# Fitting a nanobody to an acidic site on a PIN-family toxin

This site posed two chemical problems at once: a cluster of carboxylates needed polar partners to make up for displaced water, while the aromatic side chains nearby needed a close hydrophobic fit. The target was a putative PIN-family toxin component of a toxin-antitoxin system. Every structure and binding effect described here came from computation, and none was measured.

Target sequence: MKVTVDTNFLISATQWDYSVAHKLLKKFILSDAKIFITQDILDETAEVLERDFEYSKNEAKNIIEKILLFAKLIEPKQKVEIIKDDPDDNKVIECAIEPSSHYIVTYDGHLLKLKEYKGIKIMKPEGILRSFSH

Starting nanobody: QVQLQESGGGLVQAGGSLRLSCAASGITFSGNIIAWYRQTPGKQRERIAIIFPDGSIEYVDSVKGRFTISRDDAKNTMYLQMNSLIPEDTAVYYCNLFLLRASSPRLFWGRGTQVTVSS

The predicted pose of the binder on its target:
């Protein structure tokens, strides 16, 4: 299974071990799912960890290194302009197109309204987690 | 502009109860991660209660069974009901929201409200 995740998923999964995002991350790792991110998502994750969670640069670096143990960094080649209300959200879709991800995992309402793009399903973490219960 | 405003703090006797409120403006509690933290002087902030987007709730062990986190989406207000208070609950209590956006997620804090539990 190939999945694309956003910054809030990485924060939620790494910072709150009771979260659905954390539980889903464990399922992805155990099932050898391919998790895709971009450098922009990774850089933003580090910024949020330092700015909002008050980690030192070294502490944030350690968390980023742990993320890179389970996530694959890709460089999107195709531009997308489907989301007009929040154009920066198109970068998550671009990340999903490049490796042909099966899912985008997000809580973002603008992305979720699409439901699907080019065969890529857009779902909340809860929706995907339920699929592992079968 | 996002603002989180706590209220309901004060002085209370041990064994007593308080209800804290946090009103949000410029942002909604619904669809985001919301929490109460507390801090005593010289210590780091401790997360004591949290609500996730799926409605699941977690508490730190020291408050389980005594504190209840809730929200009222119509009023865009989060609550903390604190029962059976002990002097160790004396702290500044903070409202907290993590904005779940795909790009530019962000953590917001209230100004805090003092709770003092006398023996």
């Amino acid at each position: 299974m190939k999945v694309t995740v956003d910054t809030n998923f990485l924060i939620s999964a790494t910072q709150w071990d009771y979260s659905v995002a954390h539980k889903l991350l464990k399922k992805f790792i155990l099932s050898d799912a391919k998790i895709f991110i971009t450098q922009d998502i990774l850089d933003e994750t580090a910024e949020v960890l330092e700015r909002d969670f008050e980690y030192s640069k070294n502490e944030a670096k350690n968390i980023i290194e742990k993320i890179l143990l389970f996530a694959k960094l890709i460089e999107p080649k195709q531009k997308v302009e489907i989301i007009k209300d929040d154009p920066d959200d198109n970068k998550v879709i671009e990340c999903a197109i490049e490796p042909s991800s099966h899912y985008i995992v997000t809580y973002d309402g603008h992305l979720l309204k699409l439901k699907e793009y080019k065969g890529i399903k857009i779902m909340k973490p809860e929706g995907i987690l339920r699929s592992f219960s079968h | 502009q996002v603002q989180l405003q706590e209220s309901g703090g004060g002085l209370v006797q041990a064994g007593g109860s308080l209800r804290l409120s946090c009103a949000a403006s410029g942002i909604t509690f619904s669809g985001n991660i919301i929490a109460w933290y507390r801090q005593t002087p010289g210590k780091q902030r401790e997360r004591i209660a949290i609500i996730f987007p799926d409605g699941s709730i977690e508490y730190v062990d020291s408050v389980k069974g005594r504190f209840t986190i809730s929200r009222d989406d119509a009023k865009n207000t989060m609550y903390l009901q604190m029962n059976s208070l002990i002097p160790e609950d004396t702290a500044v209590y903070y409202c907290n929201l993590f904005l779940l956006r795909a790009s530019s997620p962000r953590l917001f804090w209230g100004r805090g409200t003092q709770v003092t539990v006398s023996s």

Numbering runs sequentially along each chain, without an antibody scheme. All changes were in the binder, and each mutant was built from and compared with the running best, initially the starting nanobody.

## The aromatic patch and the base of CDR3

I33W/L100I was predicted to bind far more weakly. I33 in CDR1 had rested against the target's W16, and L100 in CDR3 against its N8 and Y107. The mutant could not be placed reliably, so crowding by tryptophan or by isoleucine's branch remained a guess.

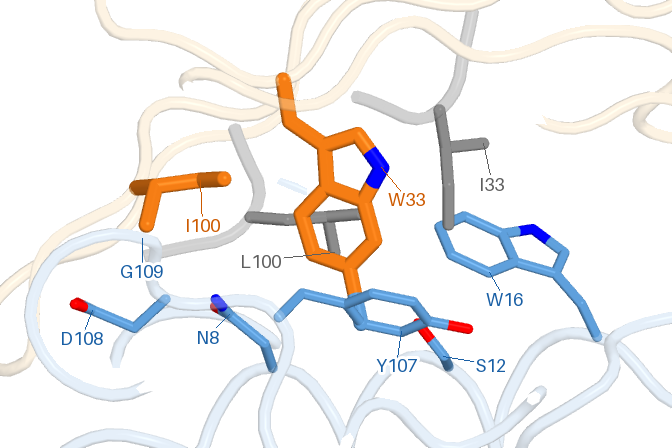
L100I and I33W near target N8, W16 and Y107, with old side chains in gray, new ones in orange and target residues in blue. Each close-up shows one of several predicted models, with close polar atoms joined by dashes; a bond that most other predictions lack is treated as absent in the text.

Predicted affinity fell sharply with L100Y/R101N/L107H. R101 had formed a salt bridge with the target's D86, which neutral asparagine cannot do, and the binder's L107 had lain against target D52 and F53. With the binding mode uncertain, no single change could be blamed.

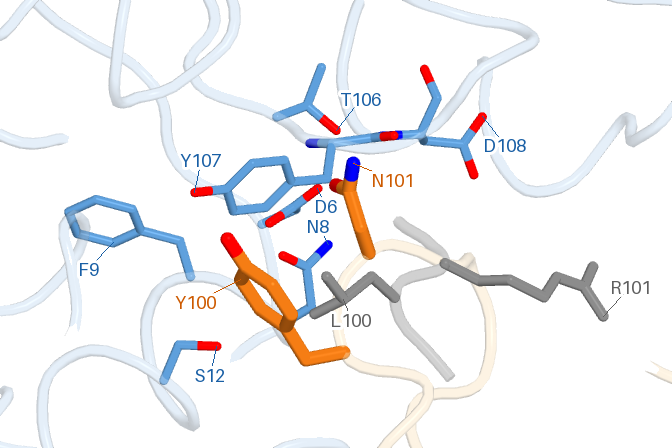
L100Y and R101N, overlaid on the earlier pose, near target D6, N8 and Y107.

For F52K/L100F, the predicted effect was strongly negative. F52 in CDR2 had covered the target's W16, Y18 and S19. Lysine offers no flat ring for that surface, though the model was too uncertain to separate this from the added bulk at position 100.

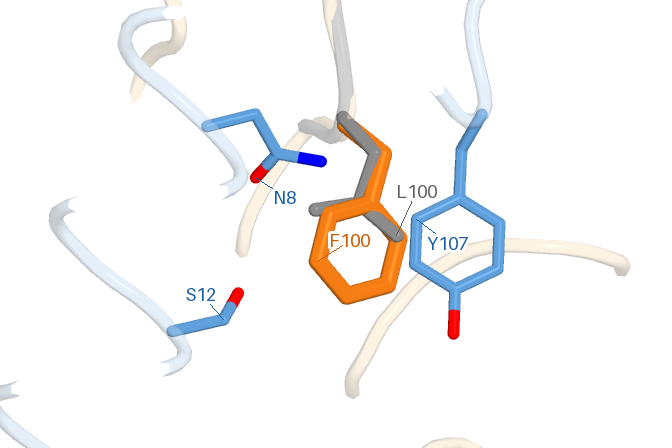
L100F beside target N8, S12 and Y107.

## The CDR3 tip and the carboxylates

G31D/A102V was predicted to bind much more weakly, with no dependable placement. G31 in CDR1 had made no lasting contact, whereas A102 sat against the target's D6 and D108, its backbone hydrogen-bonded to the latter. Valine may have been too wide there.

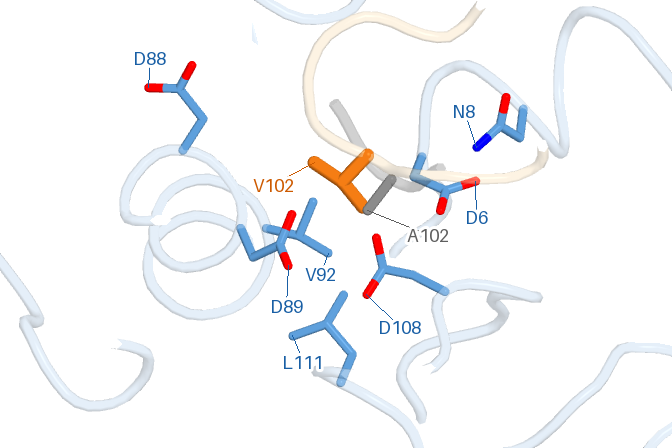
A102V among target D6, D89 and D108.

A102V/S103D also brought a steep fall in predicted affinity and an unresolved pose. S103 had touched the target's D88 and hydrogen-bonded to D89, so aspartate could have added charge repulsion to any crowding from valine.

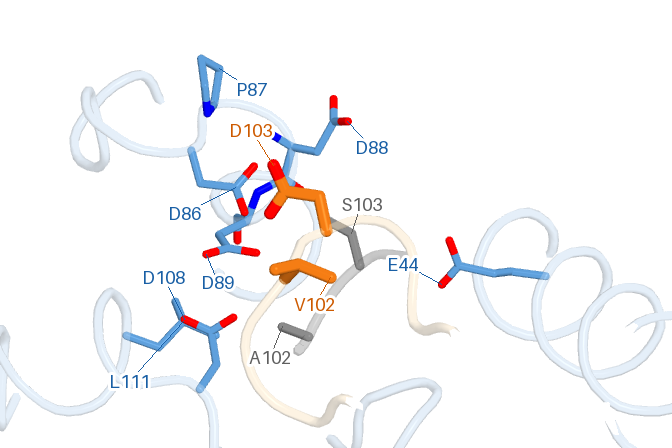
A102V and S103D, overlaid on the earlier pose, near target D88, D89 and D108.

The predicted effect of F98D/L107A was large and negative. F98 in CDR3 had contacted the target's N8, I11, W16 and F53, sharing F53 with the binder's L107. No reliable complex emerged, plausibly because the changes stripped away hydrophobic surface and introduced a charge.

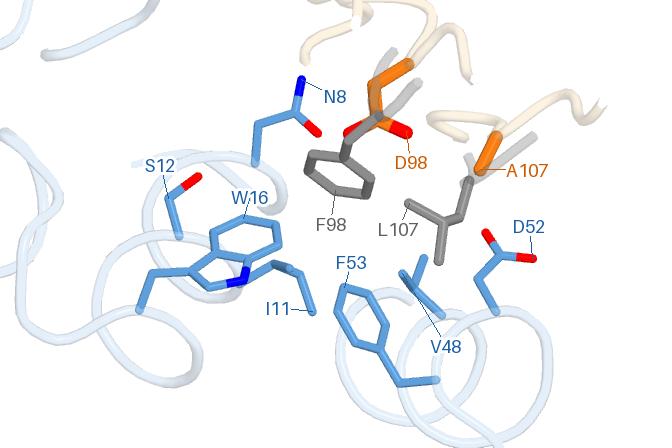
F98D and L107A facing target I11, W16 and F53.

With S103A/S104G, predicted affinity dropped steeply and the placement became unclear. Alanine lacks the hydroxyl that could bond to the target's D89, which may have mattered. S104 had bonded to target E44 through its backbone, something glycine can also do.

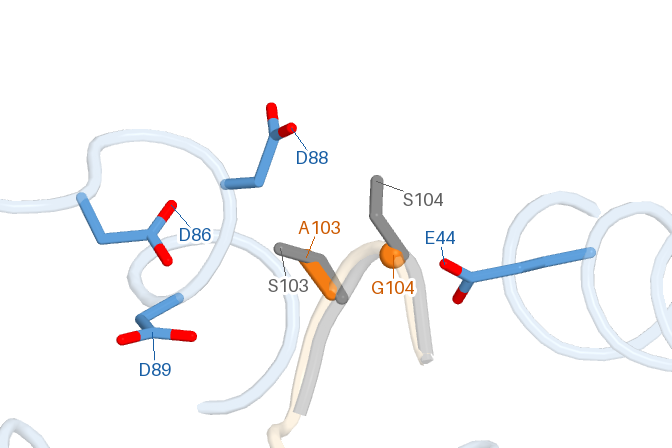
S103A and S104G near target E44, D88 and D89.

## Around the edges of the site

P53M/R101L/P105H was predicted to bind far more weakly. P53 in CDR2 had touched the target's Y107, while P105 in CDR3 met its T7, N8, E44 and R51. Losing proline rigidity or arginine's charge could explain this, but there was no trustworthy structure to check.

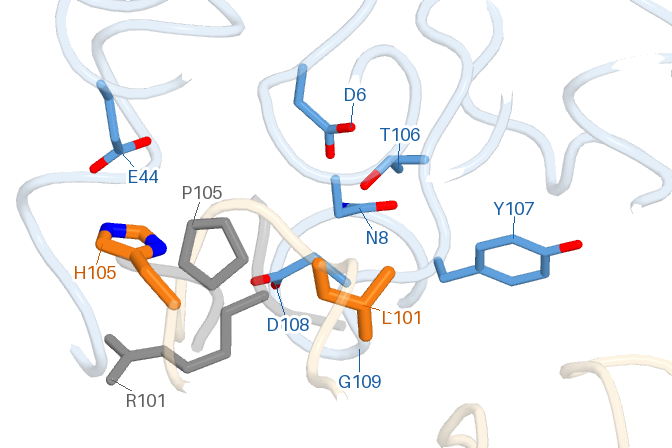
P105H and R101L, overlaid on the earlier pose, near target N8, E44 and D108.

Predicted affinity fell with I33A/F52A/L107G, though less severely. All three changes trimmed side chains that had covered the target's W16 or F53. Lost hydrophobic contact was a reasonable inference, although the pose was again uncertain. The starting nanobody remained the running best.

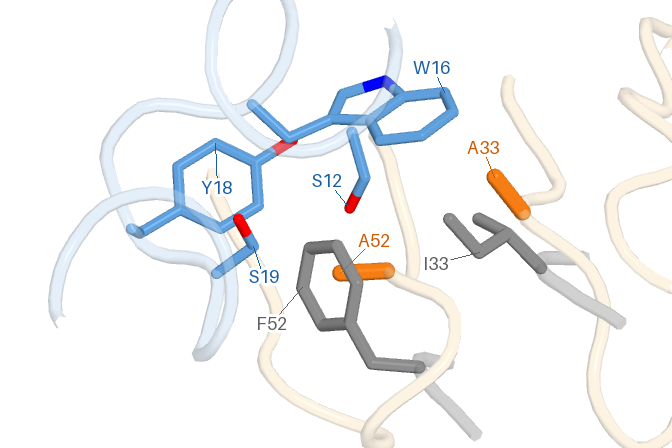
F52A and I33A beside target W16, Y18 and S19.

## Position 103 and the N8 and Y107 surface

I33V/S103H/S104G was predicted to bind far more tightly and became the running best. V33 still touched the target's W16, and G104 kept the backbone bond to E44. H103 gave up serine's bond to D89 and hydrogen-bonded to both E44 and D88, while the binder's P105 lost contact with E44.

Histidine's ring can bridge separated acceptors, and glycine may have helped the loop accommodate it. Since S104G had also appeared beside alanine in a mutant predicted to bind more weakly, glycine was no guarantee, and none of these changes was isolated.

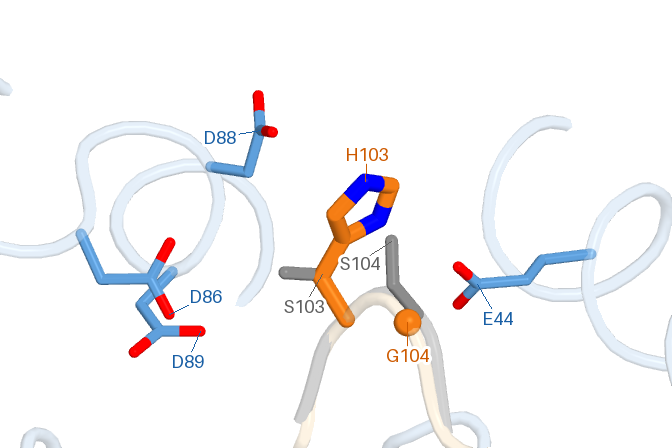
S103H and S104G near target E44, D88 and D89.

The predicted effect of F98H/H103R was strongly negative. R103 formed a salt bridge with the target's E44 and touched D88 and V92, but lost the hydrogen bond to D88. H98 bonded to N8 and kept W16 while losing I11, V48 and F53. The binder shifted, pulling its I50 and F52 off W16 and its D54 off V20. The new polar contacts apparently could not repay the hydrophobic losses.

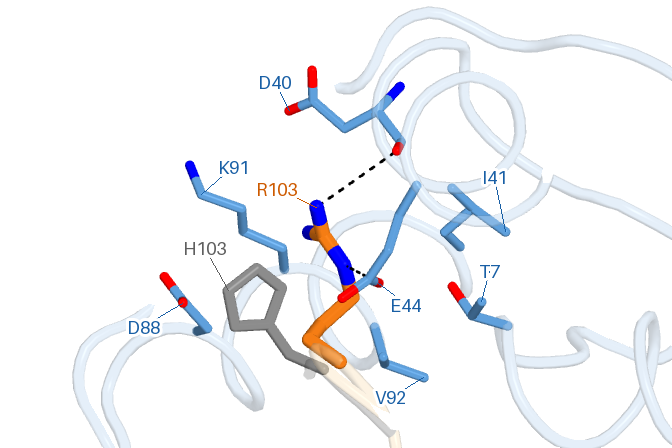
H103R near target E44, D88 and V92.

P53Y/L100F sent predicted affinity sharply down. Both original residues had touched the target's Y107, and larger rings might have competed for space there. The model gave no firm placement to confirm it.

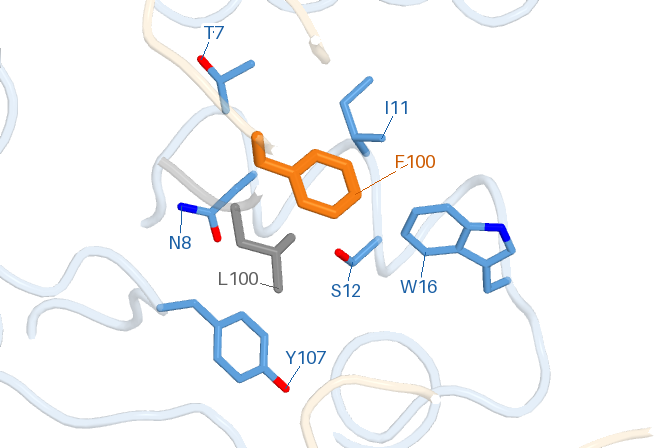
L100F, overlaid on the earlier pose, near target N8, W16 and Y107.

L100M/L107M was predicted to bind more tightly and was carried forward as the running best. M100 still met the target's N8 and Y107, and M107 retained D52 and F53, including the backbone bond to D52. The unchanged partners did not explain the gain, though unbranched, flexible methionine may have fitted more closely.

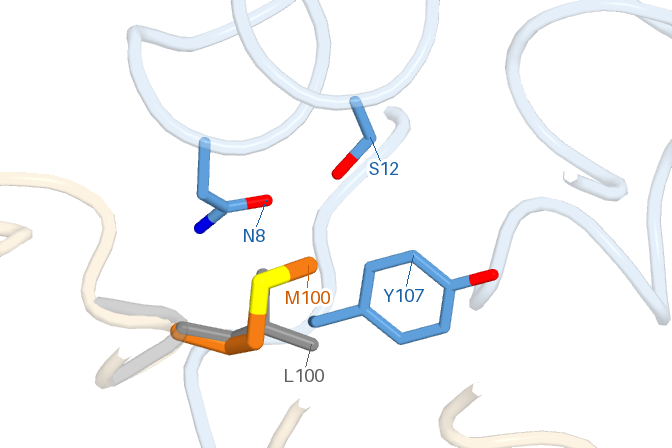
L100M beside target N8, S12 and Y107.

## CDR2 and the CDR3 contact network

Predicted affinity fell with F52Y/E58L. Y52 kept the target's W16, Y18 and S19, and L58 touched Y18 as glutamate had. The binder's I50 lost W16, however, suggesting that even a conservative ring change, paired with this leucine, could disturb the fit.

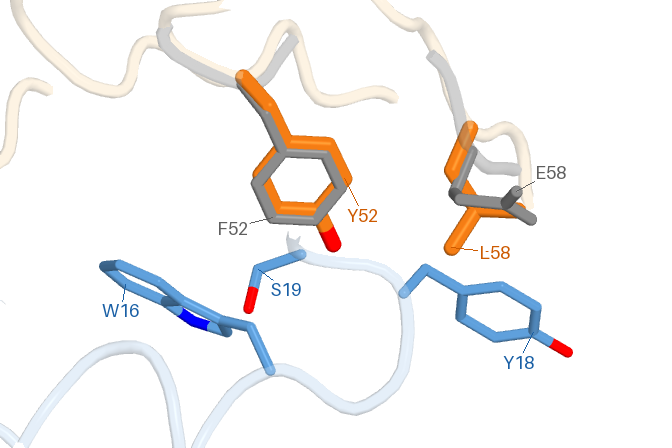
F52Y and E58L against target W16, Y18 and S19.

R101K/H103N/G104Y was predicted to bind much more weakly. K101 preserved the target's D86 salt bridge and N8 backbone bond. Y104 kept its backbone bond to E44 and leaned against E44 and D88. N103 bonded to D89 and the D88 backbone but no longer reached E44, and the binder's D54 lost its backbone bond to E126. Breaking the histidine bridge was one plausible cost.

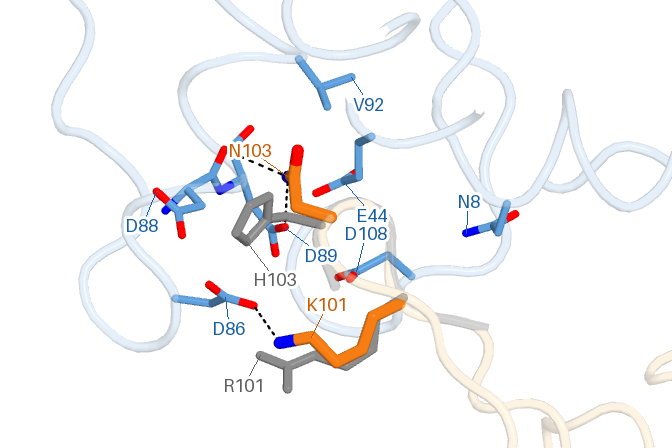
H103N and R101K near target E44, D86, D88 and D89.

For I50M/F98L, the predicted effect was negative. M50 in CDR2 added the target's Y18 to its W16 contact, and the binder's framework R47 reached W16. But L98 retained only W16, losing I11, V48 and F53, and the binder's D54 lost its bond to E126. Leucine seemed too small to span this patch.

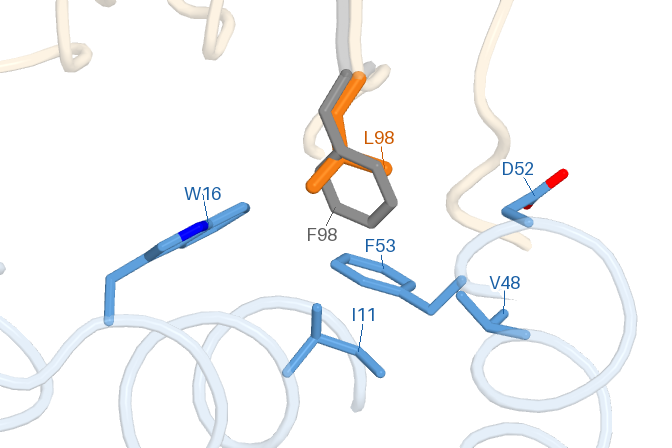
F98L facing target I11, W16, V48 and F53.

E58M/H103S/M107L, which restored two starting residues, caused a large fall in predicted affinity. M58 still touched the target's Y18. S103 touched D88 without histidine's hydrogen bonds, L107 held D52 but lost F53, and the binder's D54 again lost its bond to E126. These losses were consistent with histidine and methionine contributing, without isolating either.

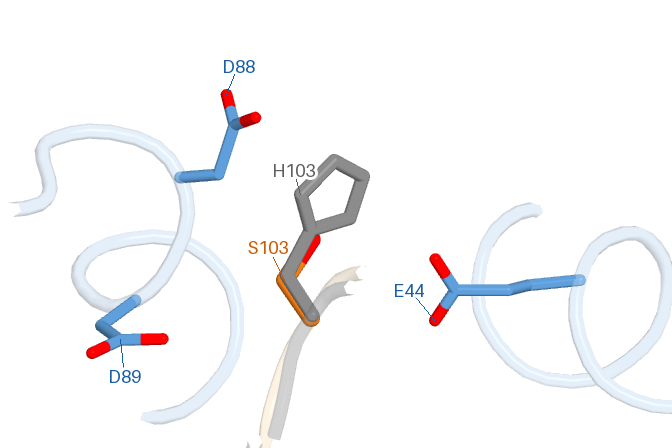
H103S near target E44, D88 and D89.

I50F/R101L/A102T was predicted to bind far more weakly. F50 kept the target's W16, but L101 lost the D86 salt bridge and N8 backbone bond, merely grazing Y107, D108 and G109. T102 left D6 and D108 and only brushed D86, while H103 lost its bond to D88. Losing the charge and enlarging its neighbor probably unseated the loop tip.

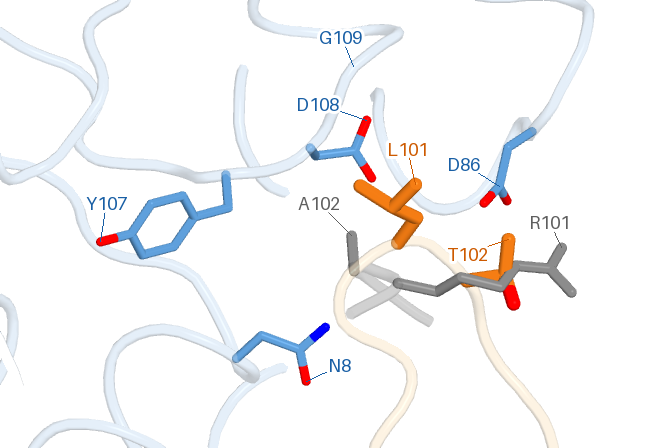
A102T and R101L near target N8, D86 and D108, with the old binder overlaid on the new pose.

## The whole interface

The best design overall carried I33V/L100M/S103H/S104G/L107M. It had a confidently modelled interface and was predicted to bind far more tightly than the starting nanobody.

Final sequence: QVQLQESGGGLVQAGGSLRLSCAASGITFSGNVIAWYRQTPGKQRERIAIIFPDGSIEYVDSVKGRFTISRDDAKNTMYLQMNSLIPEDTAVYYCNLFLMRAHGPRMFWGRGTQVTVSS

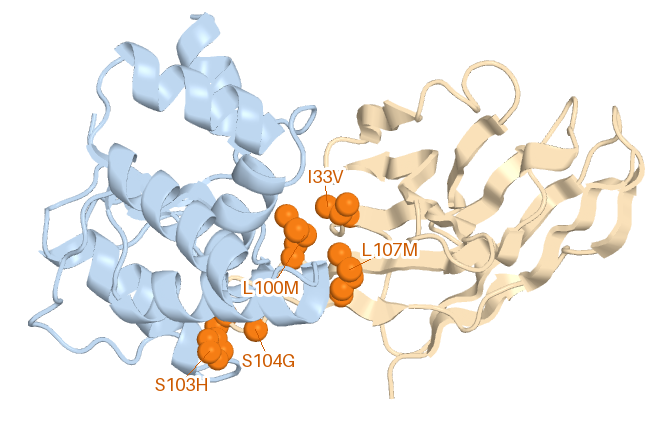
The final complex, with the target in pale blue, the binder in pale orange and side chains that differ from the start as orange spheres.

Because changes always came in groups, the preferences at individual positions are inferences. On the hydrophobic side, the predictions favor the binder's F98 spanning target I11, W16, V48 and F53, with F52 and the aliphatic V33 and I50 around W16. They also favor flexible methionines at binder position 100, against target N8 and Y107, and at 107, against D52 and F53.

At the carboxylates, the predictions favor a positive residue at binder position 101 for target D86, a small alanine at 102 beside D6 and D108, and histidine at 103 bridging E44 and D88. The binder's G104 and P105 supply backbone bonds to target E44 and R51.

The predictions argue against polar or smaller residues at binder position 98, rings at 100, loss of the charge at 101, branching at 102 and an acid at 103. They also discourage trading established hydrophobic contact for an extra salt bridge.